A lysine stands among the helices of the PABC domain of human polyadenylate-binding protein 3, with the light-chain loops of an antibody Fv gathered around it. That domain is the target, and the Fv is the starting binder. Every structure here is predicted, and every verdict on binding is computed from those models, not measured.

Target: QETLTASRLASAPPQKQKQMLGERLFPLIQAMHPTLAGKITGMLLEIDNSELLYMLESPESLRSKVDEAVAVLQAHQA

Starting Fv: VH: QVQLVQSGAEVKKPGASVKVSCKASGYTFTDKVMHWVRQAPGQGLEWMGYIDLDTGETKYNEKFKGKATMTSDTSASTAYMELSSLRSDDTAVYYCARAYTPFSDGFAYWGQGTTVTVSS VL: DIVMTQSPSTLSASVGDRVTITCKASQSVLFFLAWYQQKPGKAPKLLISDASKLQSGVPSRFSGSGSGTEFTLTISSLQPDDFATYFCQQNLVYPWTFGQGTKLEIK

Predicted starting complex, target first:
Amino acid sequence: QETLTASRLASAPPQKQKQMLGERLFPLIQAMHPTLAGKITGMLLEIDNSELLYMLESPESLRSKVDEAVAVLQAHQA
Amino acid sequence: QVQLVQSGAEVKKPGASVKVSCKASGYTFTDKVMHWVRQAPGQGLEWMGYIDLDTGETKYNEKFKGKATMTSDTSASTAYMELSSLRSDDTAVYYCARAYTPFSDGFAYWGQGTTVTVSS
Amino acid sequence: DIVMTQSPSTLSASVGDRVTITCKASQSVLFFLAWYQQKPGKAPKLLISDASKLQSGVPSRFSGSGSGTEFTLTISSLQPDDFATYFCQQNLVYPWTFGQGTKLEIK
């Protein structure tokens, strides 16, 4: 999978930028939480693009934000 | 051009079964889940459940467990829903629907609907 | 099950009016709320996802807002093409559920 760079991301329309980030985040998040991955990814996409790019290259940063999202989702569990 | 194309309308008697198909075409899907939604005449929309086209995993709205059975043929990009032991209150339009991605939330793609009419 | 209640059930309005439709969830759905438009004999069309994200190809006169339990769909200047039935849907907690619909009619 090719690395998503800031310049490649910026060259896309703003609407597609979040989609590009989500497509790369989702499989990483799915490996951590198979059933919640879609919701976690959606929540994380509210984060600024520059921070999301950093998280794609930092497993520790990503895991920290994923844990926060999971806590929020679990508070709403049915 | 992304399309979900459903099988044609069906008229059935009470006690029969029906199998509705939904074929996806026109793009590579990033979300592998197909949902089914029911709309009885003059009424609102009801989510029936989903099937994951890659794994075959299903989740049913409890209301439709035992009534609906969802299957798929991944090589044909086709989902199926069978309704058993049909009753007059199963008369409805049945839609297949998909999100564009698993994280982008809401049904961006809908089939044209399949009308199932159950009458004696 | 999360009950989604729309108000009003029927709304009469004229071309050019600003209209607002509300959707109330029986418990928080965060921002996991979609809006659909449906015309007779046709499948629903997605207008808004994630409470406020306008879908590609949907006119900018449509907007969505809200979070938690209360959401609104607003049409800023009603056009003839906008007379239809509108549904909200939560997609956070299974079973996913729709509001009962709001029929928008010509006054």

Numbering runs sequentially along each chain, and binder residues are marked heavy-chain or light-chain. The lysine is target K39, met by light-chain F32, N91 and L92. Heavy-chain F103 lies across target G22, E23, F26, G38, T41 and L45, where the glycines leave room for a ring. Other light-chain residues reach target M43, E46 and H76.

Round 1 pairs heavy-chain S104N with light-chain F31K. The serine has no lasting target contact, while the phenylalanine rests on target M43 and E46. With these swaps, the complex is predicted to hold about as well as before, so the starting design remains the parent. The new lysine forms a salt bridge with target E46 and a hydrogen bond to the G42 backbone, plausibly offsetting the loss of the ring.

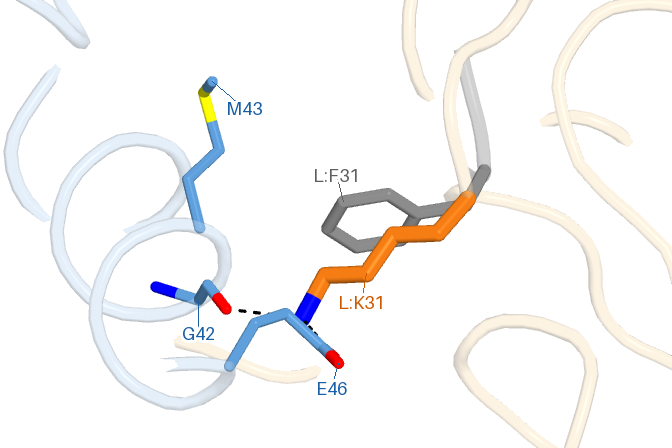
Light-chain F31K, with the old side chain in gray, the new one in orange, and target G42, M43 and E46 in blue. In every panel, a dashed line is a polar contact in that particular model; only those that persist from model to model count as bonds in the text.

Round 2 tries heavy-chain Y100Q with light-chain S52T. The tyrosine lies against target Q19 and hydrogen-bonds to it, and the serine has no regular partner. If tested, this pair should come out ahead of the parent, according to the prediction, and both swaps are carried forward. The glutamine only grazes Q19, the threonine finds no partner, and light-chain L92 leaves target K39. These contacts do not explain the gain.

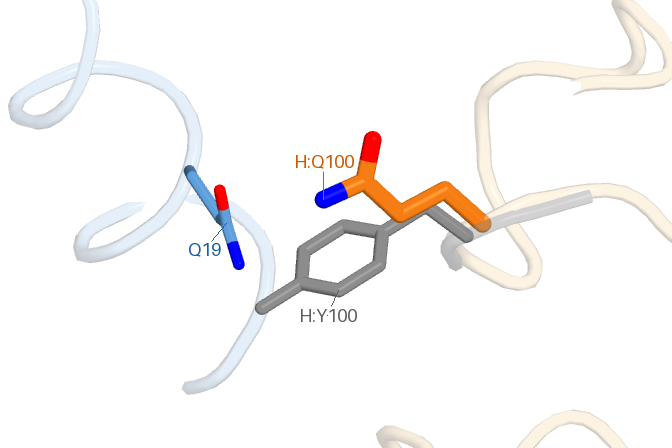
Heavy-chain Y100Q beside target Q19.

Round 3 makes light-chain S28N/L92E. In the parent, the serine hydrogen-bonds to target H76, and the leucine meets target Q77 through packing and a backbone hydrogen bond. Set against the parent, the computed result is far worse. Both new residues bond to H76 and the glutamate also to Q77, but light-chain L30 loses target V72 and light-chain N91 loses a hydrogen bond to target K39. Polar bonds at the rim may be poor compensation for disturbing those neighbours.

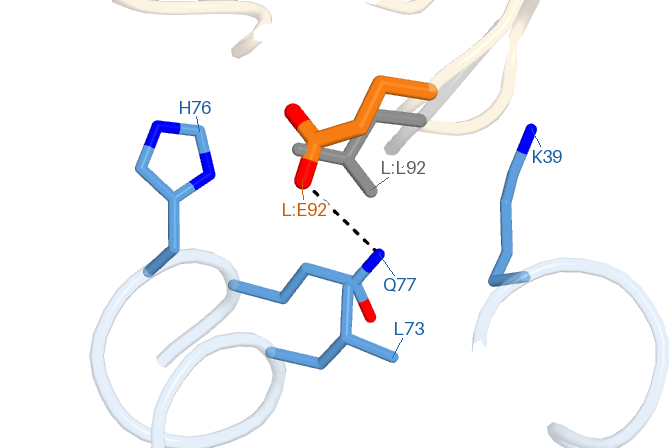
Light-chain L92E with target K39, L73, H76 and Q77.

Round 4 combines heavy-chain Q100Y with light-chain N91D. The glutamine brushes target Q19, and the asparagine hydrogen-bonds to target K39. In a word, the prediction is worse, though only probably so, and the parent stays. The aspartate gains a salt bridge with K39, but the restored tyrosine hardly reaches Q19, and light-chain contacts with target H76, V72 and E46 drop away. Those losses may outweigh the new charge pair.

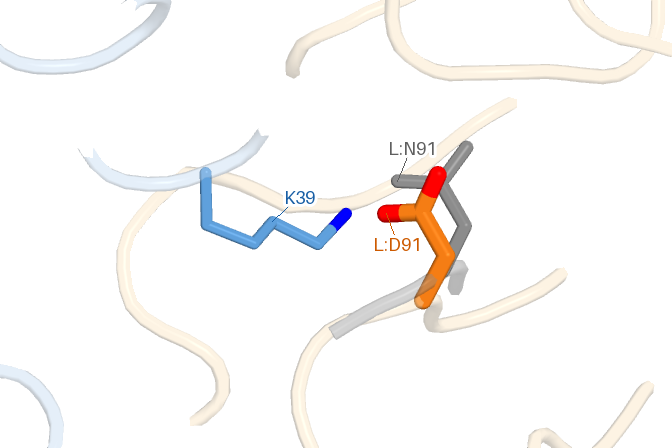
Light-chain N91D beside target K39.

Round 5 brings heavy-chain P102L/D105L and light-chain L92F. The proline sits on target F26, the aspartate forms a salt bridge with target K39, and the leucine touches target Q77. Owing to these swaps, the modelled complex weakens greatly, and none is kept. No reliable binding arrangement emerges, so new contacts cannot be read. Loosening a proline-stiffened loop, removing a charge pair or crowding the rim could each be responsible.

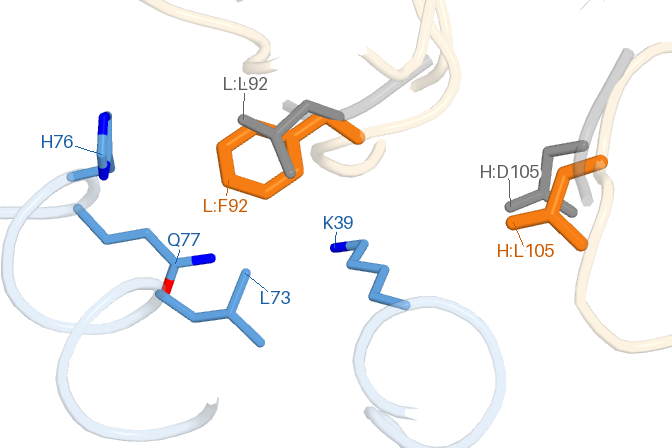
Light-chain L92F and heavy-chain D105L with target K39, L73, H76 and Q77.

Round 6 tests light-chain N91D/L92W, replacing the asparagine bonded to target K39 and the leucine against target Q77. If tested, this variant is expected to fall far behind the parent, which is retained. Its placement on the target is uncertain. The aspartate allowed a defined interface in round 4, so the bulky tryptophan is the likelier culprit, although it is not tried alone.

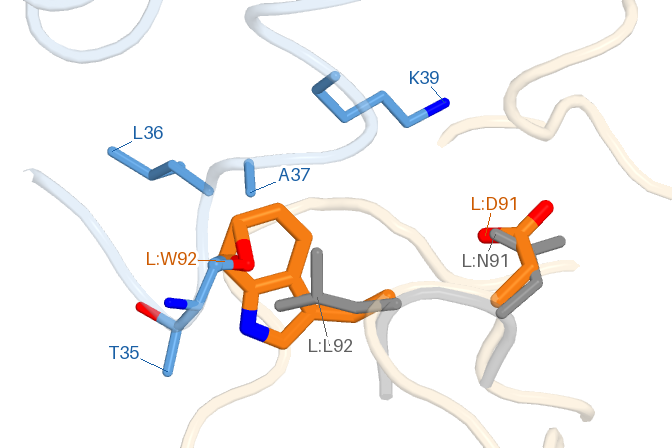
Light-chain N91D/L92W, with the old binder laid onto the new pose and target T35, L36, A37 and K39 drawn.

Round 7 joins heavy-chain F103L to light-chain L30I. The phenylalanine covers the target patch around G22, F26 and G38, and the leucine leans on target V72 and H76. Relative to the parent, predicted binding is far worse, and the pair is dropped. The model offers no dependable pose. Leucine may be unable to cover a surface suited to a flat ring, though isoleucine's branching near the backbone could also matter.

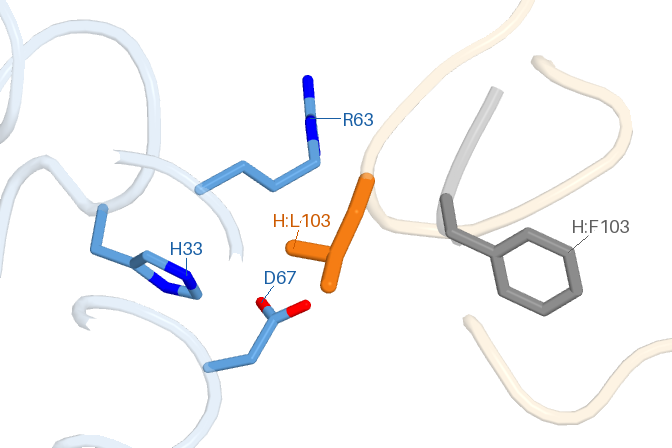
Heavy-chain F103L, with the old binder laid onto the new pose and target H33, R63 and D67 drawn.

Round 8 makes heavy-chain D52N/S104N, at positions with no consistent hold on the target. Summed up in a word, the prediction is better, and this becomes the parent. Neither asparagine makes a steady target contact, so the interface offers no direct explanation. Removing a negative charge or adjusting loop shape might help indirectly.

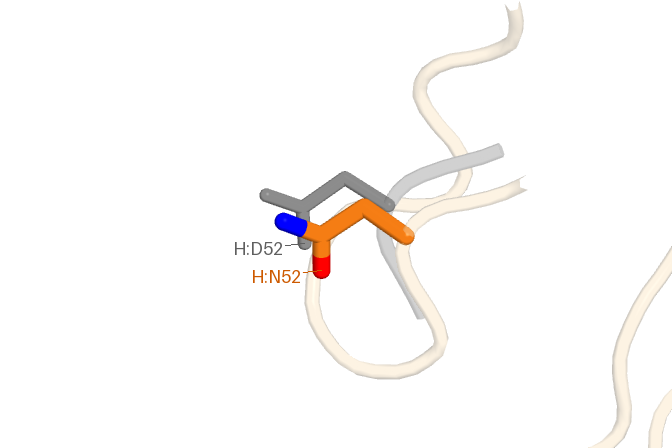
Heavy-chain D52N, with no target residue near enough to draw.

Round 9 pairs heavy-chain D31S with light-chain F31K. The aspartate has no stable target partner, and the phenylalanine lies on target M43 and E46. Owing to the pair, the complex is predicted to weaken, so the parent stands. The lysine again bonds to target G42 and E46, but light-chain K53 loses its salt bridge to E46, and heavy-chain F103 slips off target Q19 and E23. The new bonds seem to come at the expense of existing contacts.

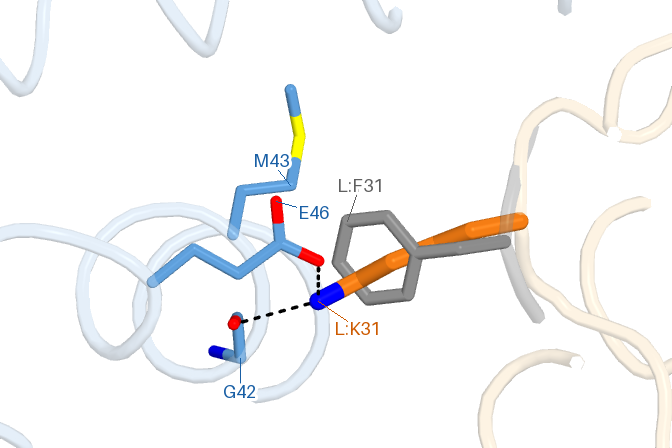
Light-chain F31K with target G42, M43 and E46.

Round 10 tries heavy-chain Q100L with light-chain F31I. In this parent the glutamine hydrogen-bonds to target Q19, and the phenylalanine touches target M43 and E46. If tested, the variant is expected to finish about level with the parent, and it is not adopted. The leucine rests against Q19 and the isoleucine against E46. The light chain picks up packing at target L73, K18 and Q15 while losing a hydrogen bond to H76, which suggests a roughly even trade.

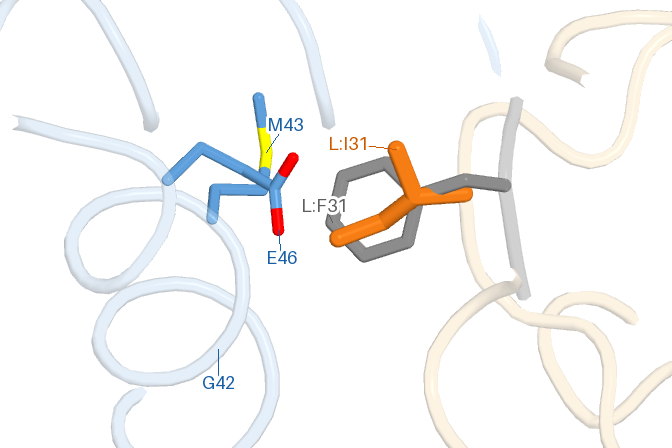
Light-chain F31I with target G42, M43 and E46.

Round 11 makes light-chain F32L/S56N. The phenylalanine presses on target K39 and M43, whereas the serine has no persistent contact. Compared with the parent, the computed outcome is far worse, and neither swap survives. There is no trustworthy pose to inspect. Suspicion falls on the missing ring, since an aromatic face suits both methionine and the long hydrocarbon stem of lysine.

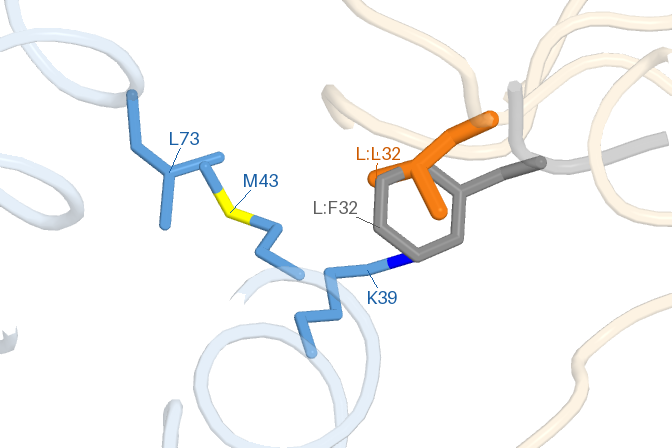
Light-chain F32L with target K39, M43 and L73.

Round 12 combines heavy-chain F103M with light-chain F31L. The first ring spans the target's G22 and G38 patch, and the second meets target M43 and E46. In two words, the prediction is far worse, leaving the parent in place. The Fv finds no well-defined position. Because light-chain position 31 accepts other non-aromatic residues, the heavy-chain swap is the more plausible cause, with flexible methionine perhaps a poor substitute for a rigid ring.

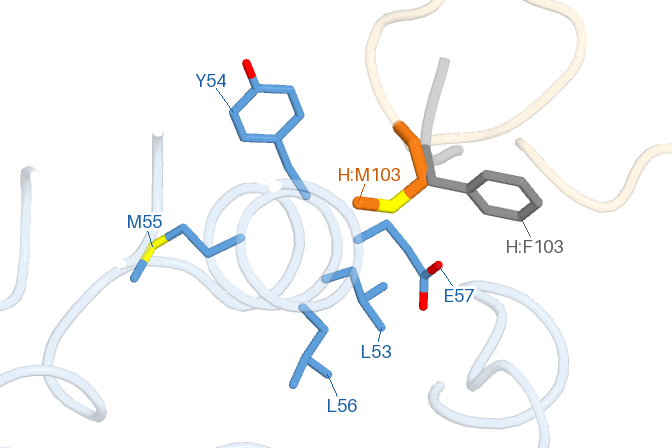
Heavy-chain F103M, with the old binder laid onto the new pose and target L53, Y54, M55, L56 and E57 drawn.

Round 13 brings heavy-chain F29L/D31S and light-chain F31K. Heavy-chain F29 lies against target E23, the aspartate has no regular contact, and light-chain F31 rests on target M43 and E46. Owing to these swaps, the modelled complex strengthens, and all three pass into the new parent. The lysine bonds to target G42 and E46 as before. The leucine makes no steady contact, while neighbouring heavy-chain T30 now touches E23 and hydrogen-bonds to it. Only heavy-chain F29L separates this variant from round 9, so it makes the difference in this background, probably by letting a hydroxyl replace a nonpolar ring beside the glutamate.

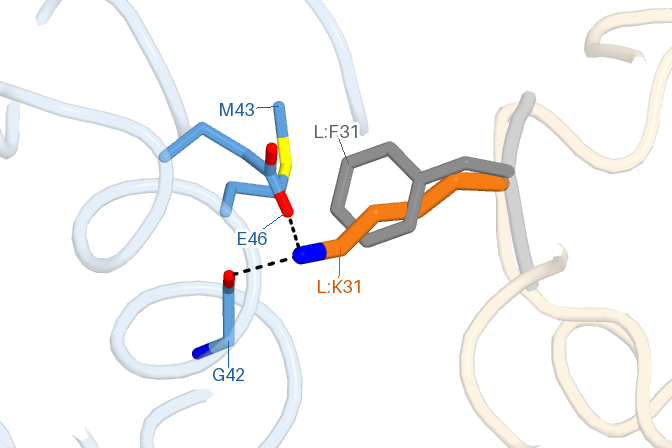
Light-chain F31K alongside target G42, M43 and E46.

Round 14 tests heavy-chain Q100G/N104Q. The glutamine skims target Q19, and the asparagine has no lasting partner. Against the parent, predicted binding is far worse, and the swaps are discarded. Neither new residue holds the target. Heavy-chain T101 loses target Q19, and heavy-chain T30 gives up target E23, which heavy-chain L29 touches instead. Glycine may make the loop too flexible, although the longer side chain at heavy-chain position 104 cannot be excluded.

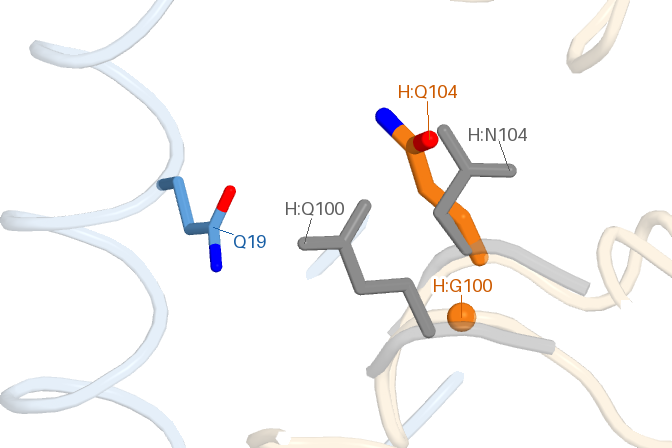
Heavy-chain Q100G/N104Q with target Q19.

The best design overall is that of round 13, predicted to bind far better than the start. It carries heavy-chain F29L/D31S/D52N/Y100Q/S104N and light-chain F31K/S52T.

Final Fv: VH: QVQLVQSGAEVKKPGASVKVSCKASGYTLTSKVMHWVRQAPGQGLEWMGYINLDTGETKYNEKFKGKATMTSDTSASTAYMELSSLRSDDTAVYYCARAQTPFNDGFAYWGQGTTVTVSS VL: DIVMTQSPSTLSASVGDRVTITCKASQSVLKFLAWYQQKPGKAPKLLISDATKLQSGVPSRFSGSGSGTEFTLTISSLQPDDFATYFCQQNLVYPWTFGQGTKLEIK

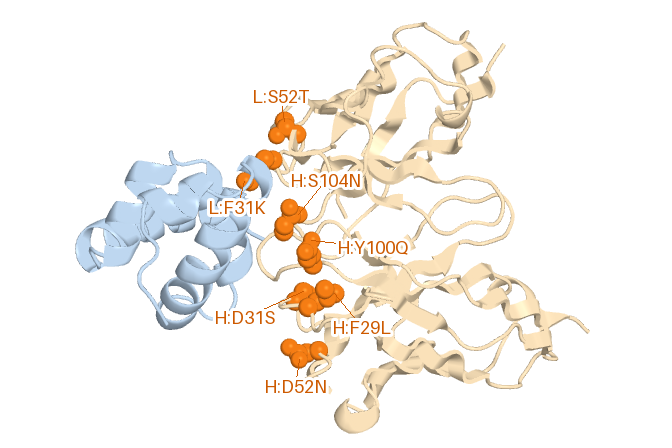
The whole final complex, with the target in pale blue, the binder in pale orange, and side chains that differ from the start as orange spheres.

The predictions favor a binder built around two aromatic rings: heavy-chain F103 on the target patch around G22, F26 and G38, and light-chain F32 against target K39 and M43. They also favor keeping heavy-chain P102 on target F26 and light-chain L30 on target V72 and H76, with heavy-chain D105 and light-chain N91 supplying an acid and an amide to K39. All of these were changed only alongside other swaps, so their individual importance is inferred.

At the edges, the preferred arrangement offers target E23 the hydroxyl of heavy-chain T30, with leucine next door at position 29, and target H76 the hydroxyl of light-chain S28. Light-chain K31 complements target E46, though variants carrying it fare differently depending on their other swaps. Heavy-chain position 100 appears to suit a medium side chain such as glutamine or leucine. The models argue against glycine there, against aliphatic replacements for either central ring, and against acidic or aromatic residues at light-chain position 92. They give little reason to add a hydrogen bond or salt bridge if it costs established contacts elsewhere.